The target was phosphopantetheine adenylyltransferase from a Chlamydiota bacterium.

Target sequence: MTMFKGLYAGTFDPPTLGHIEIIKRAAALFEILIVGIGENIEKRNSILTLEERIEALKKETASFSNIEIFSFTGLVTDFAKSQGVSTLIRGLRSEGDMEYEMQMANANHKIGNIETLFLMARDSTSQISSSLIRELSSHGAPLKDYIPSHLEEILHRRTKGTK

Starting binder sequence: MSEVAKRLQEAAKKLGVDAMVVDGKIIPFDAESFPNFEVIEGDNYIIIKTKNRELKLKLDKDGKLKIELEKR

Co-folded model of the target and the binder:
Amino acid sequence: MTMFKGLYAGTFDPPTLGHIEIIKRAAALFEILIVGIGENIEKRNSILTLEERIEALKKETASFSNIEIFSFTGLVTDFAKSQGVSTLIRGLRSEGDMEYEMQMANANHKIGNIETLFLMARDSTSQISSSLIRELSSHGAPLKDYIPSHLEEILHRRTKGTK
Amino acid sequence: MSEVAKRLQEAAKKLGVDAMVVDGKIIPFDAESFPNFEVIEGDNYIIIKTKNRELKLKLDKDGKLKIELEKR
Repeated sequence: MTMFKGLYAGTFDPPTLGHIEIIKRAAALFEILIVGIGENIEKRNSILTLEERIEALKKETASFSNIEIFSFTGLVTDFAKSQGVSTLIRGLRSEGDMEYEMQMANANHKIGNIETLFLMARDSTSQISSSLIRELSSHGAPLKDYIPSHLEEILHRRTKGTK
Repeated sequence: MSEVAKRLQEAAKKLGVDAMVVDGKIIPFDAESFPNFEVIEGDNYIIIKTKNRELKLKLDKDGKLKIELEKR
């Protein structure tokens, strides 16, 4: 492994300020940080298109020269191998997540020879998941503290008819 | 414990990095934990050796944490 690369993977539907904060911290640790947008080809209930998610992440990380953004399908370990990545980055929203994340880290190591670095989310507003944000959006709640501001109108519009 | 280990711990805390799993083992980024592993210390780095990996924690010229992972 001649270049130290990290992989931060997620669906980013939407990307959250918590995701962005972790991306920025991870980019400081690696020569290259790959942000992988995982997509289930069969899924039709995503709120943002793949292109909208890529564009939002690029916009929010534009000041970094060492971040690369790709989409992928299938196992994250297969994608990591295709990109020459040895380290996965996982964000932890609370200490209670650690046991599950340790099980996943050990499985990923066994399956793909990949190690896992954990980053704790630093503040409570950045700990909110994309699924909770979509739920809040469906009730018309303000989202500016949780997501990039340009996505708020889009989410409100797209969640209003869904419940 | 060494001064470089304390500085690496402080740099890790600034980034919110607590631990890394390497070869199925939790490696806390804590100066008191480093002696529990096979380590090599330099002026601005520590290399932690596991069965199949070498984990290098180092300070760059600005005092910020960098992480490198190599196969043994």

All structures and binding effects described here were computed, not measured.

## Mutant 1

Under the binder swaps Val21Ser and Val22Asn, predicted affinity went down, and the starting design remained the parent. In the binder's first strand, Val21 had rested against target Met102, Ala105 and Phe118, and Val22 against target Glu115. The mutant could not be placed reliably. Polar side chains probably suited this largely nonpolar patch poorly, although neither swap was tested alone.

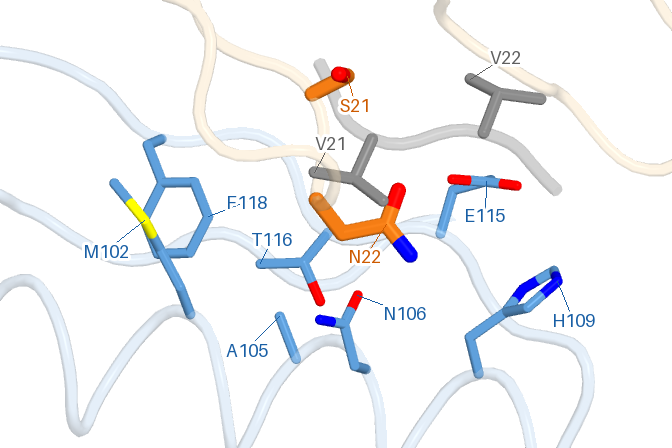
Val21Ser and Val22Asn near target Met102, Ala105, Glu115 and Phe118, with old side chains gray, new ones orange and target residues blue. Here and below, any dashes link polar atoms that lie close in one sampled model; the text follows the consensus of the predictions, so the two can differ.

## Mutant 2

For Val21Ala, predicted binding improved, and this mutant became the parent. Alanine gave up the contact with target Ala105 but kept Met102, Phe118 and the backbone hydrogen bond to Thr116. Removing valine's branch may have let the paired strands settle more comfortably.

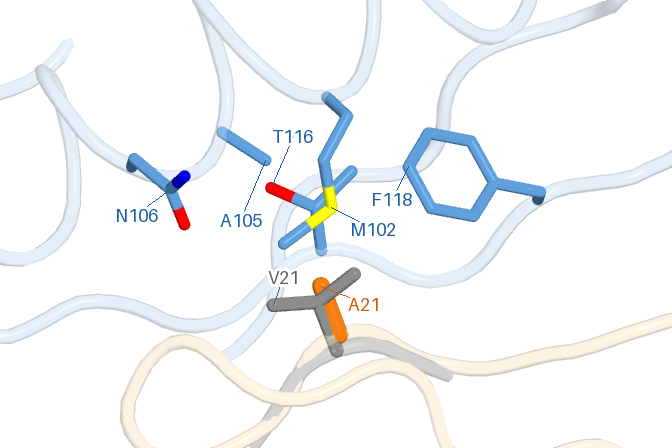
Val21Ala with target Met102, Ala105, Thr116 and Phe118.

## Mutant 3

Carrying Ala21Met and Gly24Arg, the modelled complex appeared far less stable than the parent's, and both swaps were dropped. Binder Gly24, in the loop after the first strand, had only grazed target Met102 and Asn106, close to where Ala21 sat. Both swaps added bulk here, but without a dependable model neither could be singled out.

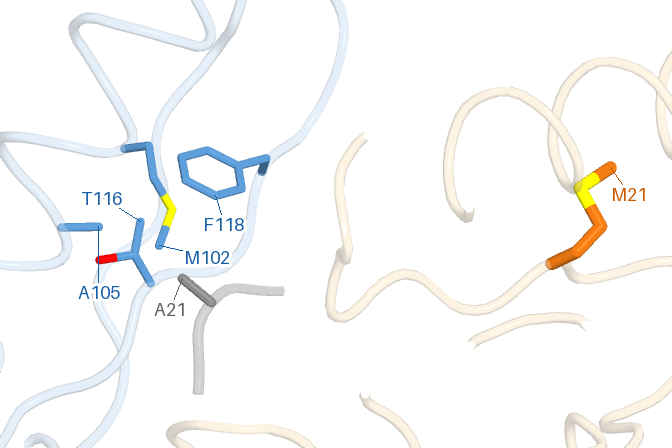
Ala21Met, superposed on the parent's pose, with target Met102, Ala105, Thr116 and Phe118.

## Mutant 4

Upon Ala21Met alone, the complex was predicted to form about as readily, and the parent was retained. Methionine kept target Met102 and the backbone bond to Thr116 but lost Phe118, while binder Lys66 gained contact with target Leu29. The site apparently tolerated a long, flexible side chain.

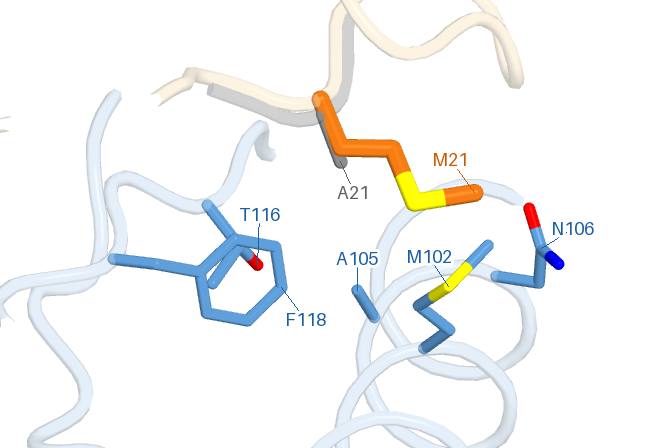
Ala21Met with target Met102, Ala105, Thr116 and Phe118.

## Mutant 5

Under Gly24Arg alone, predicted affinity fell sharply, and the swap was discarded. No credible binding mode emerged, so arginine sufficed to account for the result of mutant 3. In this parent, the loop may have needed glycine's flexibility or lacked room beside target Met102 and Asn106.

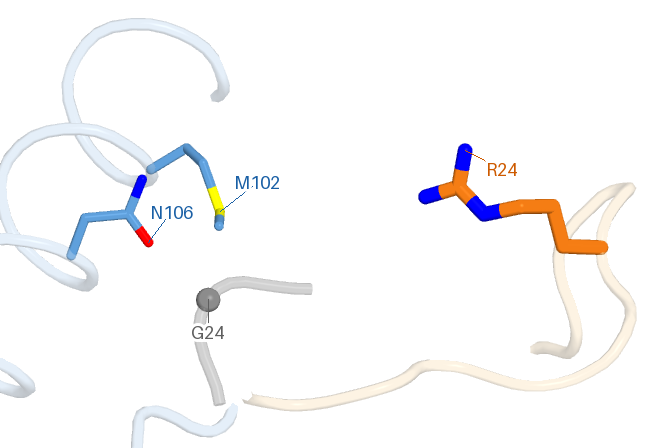
Gly24Arg, superposed on the parent's pose, with target Met102 and Asn106.

## Mutant 6

With Ala19Val, predicted binding worsened greatly, leaving the parent unchanged. Binder Ala19, in the first strand, had formed a backbone hydrogen bond with target Phe118, whereas the mutant's position was uncertain. Valine normally favors strands, so crowding at this pairing seemed the likelier explanation.

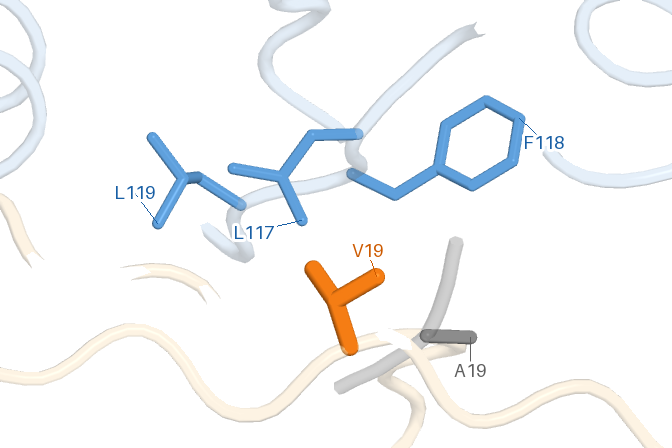
Ala19Val, superposed on the parent's pose, with target Leu117, Phe118 and Leu119.

## Mutant 7

Carrying Asp18Pro and Gly24Arg, the complex appeared much less stable in the prediction, and neither swap was kept. Binder Asp18, just before the first strand, had touched target Met120 and bonded to the backbone of Phe118. The mutant had no well-defined placement. Because Gly24Arg was already damaging in this parent, little could be inferred about proline.

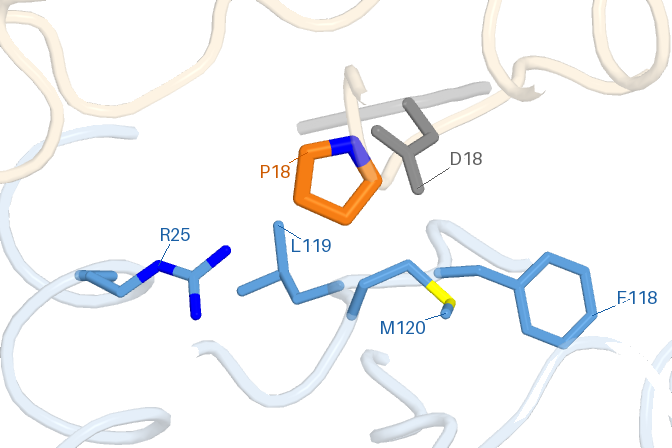
Asp18Pro with target Arg25, Phe118, Leu119 and Met120.

## Mutant 8

Upon Leu15Ala and Ala21Met, the complex was predicted to form more readily, and both entered the parent. Binder residue 15, in the first helix, lost contact with target Leu29 but kept its backbone hydrogen bond to Arg25. Met21 lay against target Met102 and Ala105 instead of Met102 and Phe118. In the binder's last strand, Lys66, Ile67 and Leu69 gained contacts with target Leu29, Phe30 and Ser86, respectively.

Since Ala21Met alone had been roughly neutral, the gain pointed to Leu15Ala or the combination. The smaller helix residue may have let the last strand approach more closely.

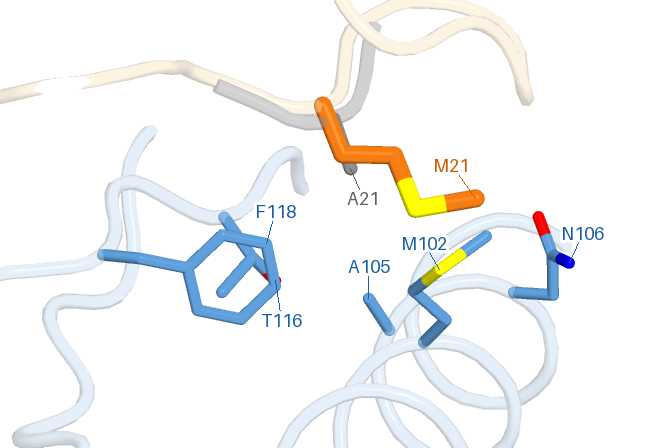
Ala21Met with target Met102, Ala105, Thr116 and Phe118.

## Mutant 9

Under Val17Glu and Glu68Gly, predicted affinity dropped steeply, and the parent stood. Binder Val17, in the loop after the first helix, had nestled among target Leu29, Leu117 and Leu119, while Glu68 in the last strand had touched target Phe4. No trustworthy arrangement was found. Burying a charge among leucines would be costly, although glycine might also have loosened the strand.

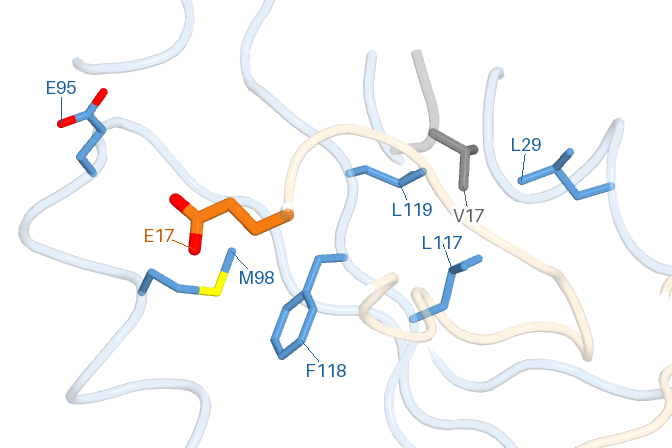
Val17Glu, superposed on the parent's pose, with target Leu29, Leu117 and Leu119.

## Mutant 10

For Met21Val, Gly24Ser and Arg53Gln together, predicted binding was far worse, and none was retained. Binder Met21 had contacted target Met102 and Ala105, and Gly24 had brushed Asn106. Arg53, in the binder's fifth strand, had formed a salt bridge with target Glu115 and a hydrogen bond to the Asn113 backbone. Glutamine could not supply that charge, but the mutant's placement was unresolved and any of the swaps might have contributed.

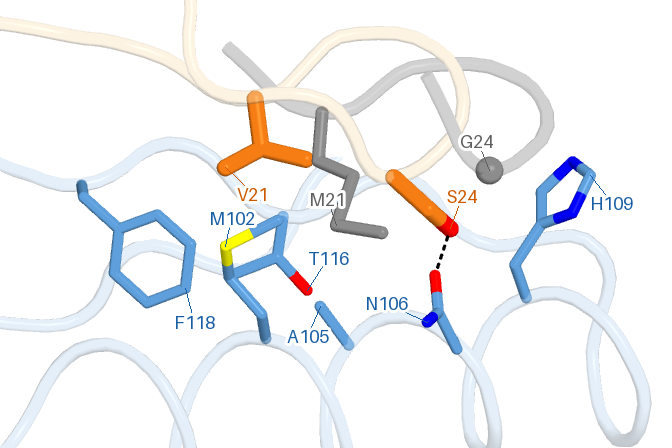
Met21Val and Gly24Ser with target Met102, Ala105, Asn106 and Phe118.

## Mutant 11

Carrying Gly24Arg and Ile26Leu, the modelled complex appeared more stable, and this mutant became the parent. Where glycine had scarcely reached target Asn106, arginine lay along Asn106 and His109. Binder residue 26, in the second strand, shifted from target Met102 to Phe118.

Arginine's effect therefore depended on context. Leu26, the inherited Ala15 and Met21, or their combination may have allowed the loop to accommodate it.

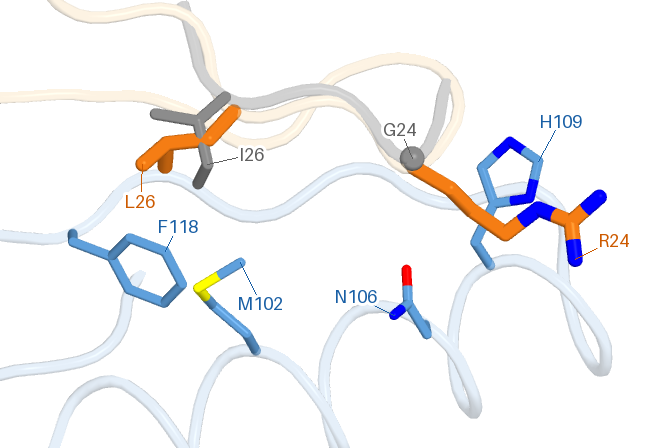
Gly24Arg and Ile26Leu with target Met102, Asn106, His109 and Phe118.

## Mutant 12

Upon Met21Thr, Leu65Ile and Leu69Gly, the complex was predicted to form far less readily, and the swaps were rejected. Binder Met21 had covered target Met102, Ala105 and Phe118. In the last strand, Leu65 had met target Leu29, and Leu69 had met Ser86 and Glu115. The mutant did not dock convincingly, perhaps because threonine and glycine removed nonpolar surface, though individual effects were not separated.

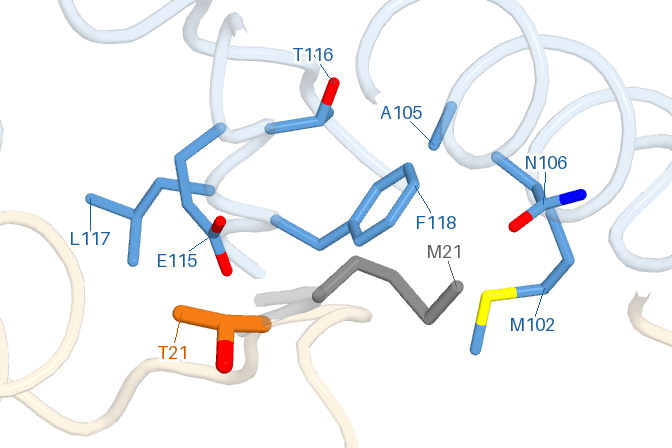
Met21Thr with target Met102, Ala105, Thr116 and Phe118.

## Mutant 13

Under Lys14Arg, predicted affinity went up, and the swap was carried forward. This residue in the binder's first helix kept both its positive charge and its backbone-mediated hydrogen bond with target Arg122. The unchanged contacts did not explain the gain.

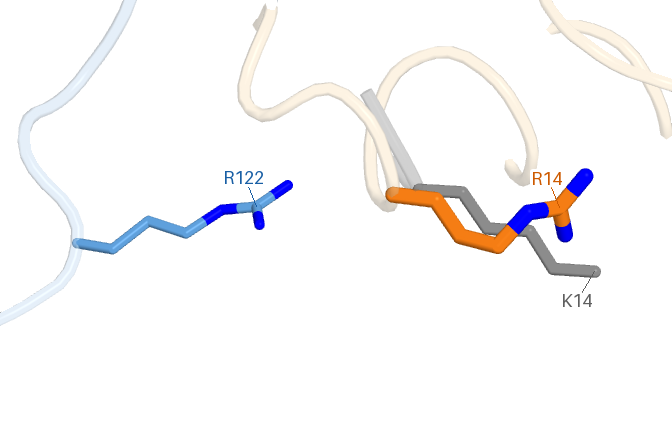
Lys14Arg with target Arg122.

## Mutant 14

With Asp18Pro, Glu41Val and Glu68Gln, predicted binding deteriorated badly, and the parent was kept. Binder Asp18 had only skimmed target Phe118 and Met120, and Glu41, in the third strand, had no persistent target contact. Glu68 had touched target Phe4 while lying near the like-charged Glu31. Glutamine would remove that repulsion, but no reliable complex was obtained to show any benefit.

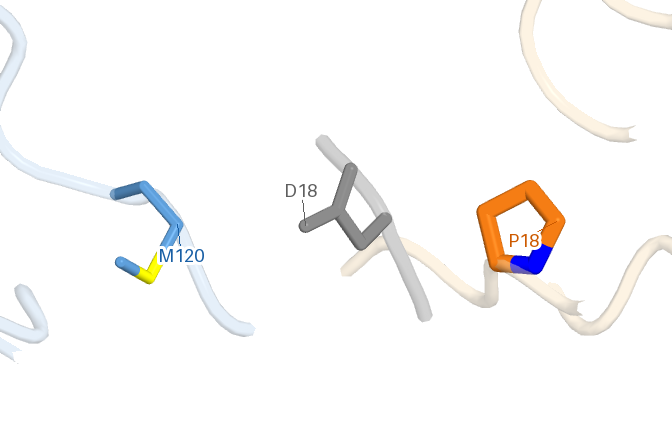
Asp18Pro, superposed on the parent's pose, with target Met120.

## Mutant 15

Carrying Asp18Pro alone, the modelled complex appeared far less stable, and the swap was set aside. The light contacts with target Phe118 and Met120 gave way to an undefined placement, so proline could account for the result of mutant 14. Its rigid ring may have strained the entry to the first strand in this parent.

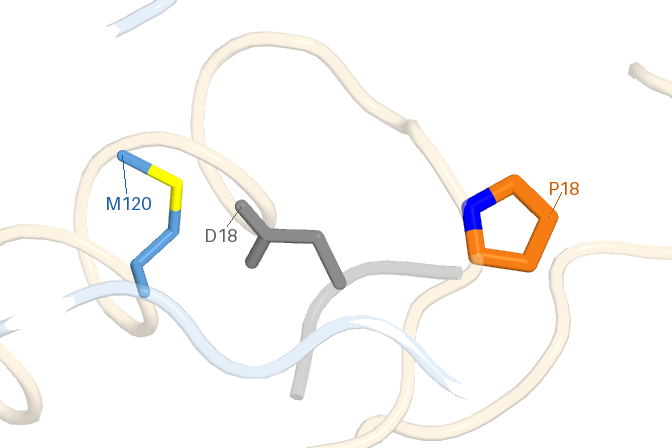
Asp18Pro, superposed on the parent's pose, with target Met120.

## Mutant 16

Upon Leu8Val, Asp18Pro and Ala19Gly, the complex was predicted to form far more readily, and all were adopted. In place of aspartate's glancing contacts, binder Pro18 sat against target Met98, Phe118 and Met120, a nonpolar surface suited to its ring. Gly19 preserved the backbone bond to target Phe118, and binder Glu68 no longer lay near target Glu31. Residue 8, in the binder's first helix, had no lasting target contact before or after.

The neighboring glycine plausibly supplied the room or flexibility that proline needed, although an indirect contribution from Leu8Val could not be excluded.

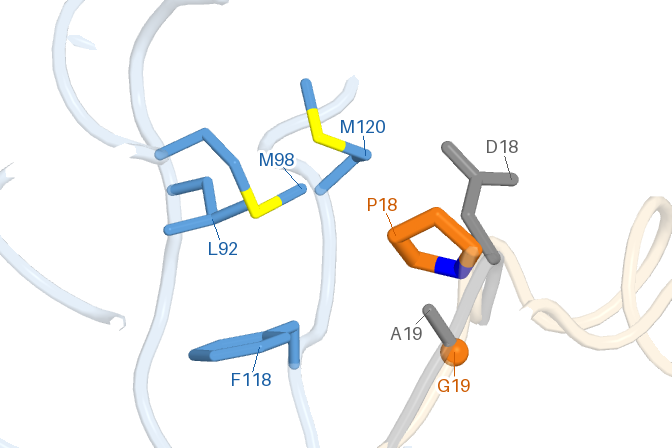
Asp18Pro and Ala19Gly with target Leu92, Met98, Phe118 and Met120.

## Final design and target preferences

Mutant 16 was the best design, with a confidently modelled interface and far better predicted binding than the start. It carried Leu8Val, Lys14Arg, Leu15Ala, Asp18Pro, Ala19Gly, Val21Met, Gly24Arg and Ile26Leu.

Final binder sequence: MSEVAKRVQEAAKRAGVPGMMVDRKLIPFDAESFPNFEVIEGDNYIIIKTKNRELKLKLDKDGKLKIELEKR

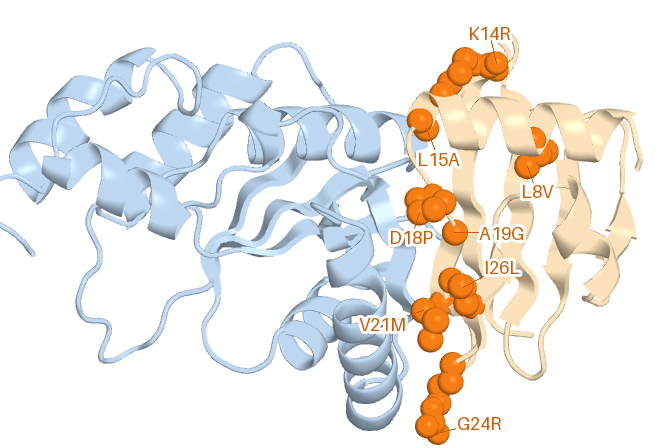
The final complex, with the target pale blue, the binder pale orange and side chains differing from the start as orange spheres.

The predictions favored backbone pairing of binder residues 16, 19 and 21 with target Met120, Phe118 and Thr116, flanked by nonpolar side chains. Binder Val17 and Met20 covered target Leu117 and its surroundings, while Pro18, Met21 and Leu26 gathered around Phe118. Position 19 appeared to need a small residue, and position 21 did best with unbranched alanine or methionine.

At the edges, the favored design had Arg14 and a small Ala15 in the helix, and a positive Arg53 opposite target Glu115. Hydrophobic binder residues 65 and 67 met target Leu29, and Leu69 reached Ser86 and Glu115.

The predictions argued against valine at binder position 19. More tentatively, because these swaps came in groups, they disfavored a charge at 17, polar residues at 21, loss of Arg53 and glycine in the last strand. Pro18 was favored only alongside Gly19 and Val8, and Arg24 only alongside Leu26, Ala15 and Met21, so neither should be assumed to transfer alone.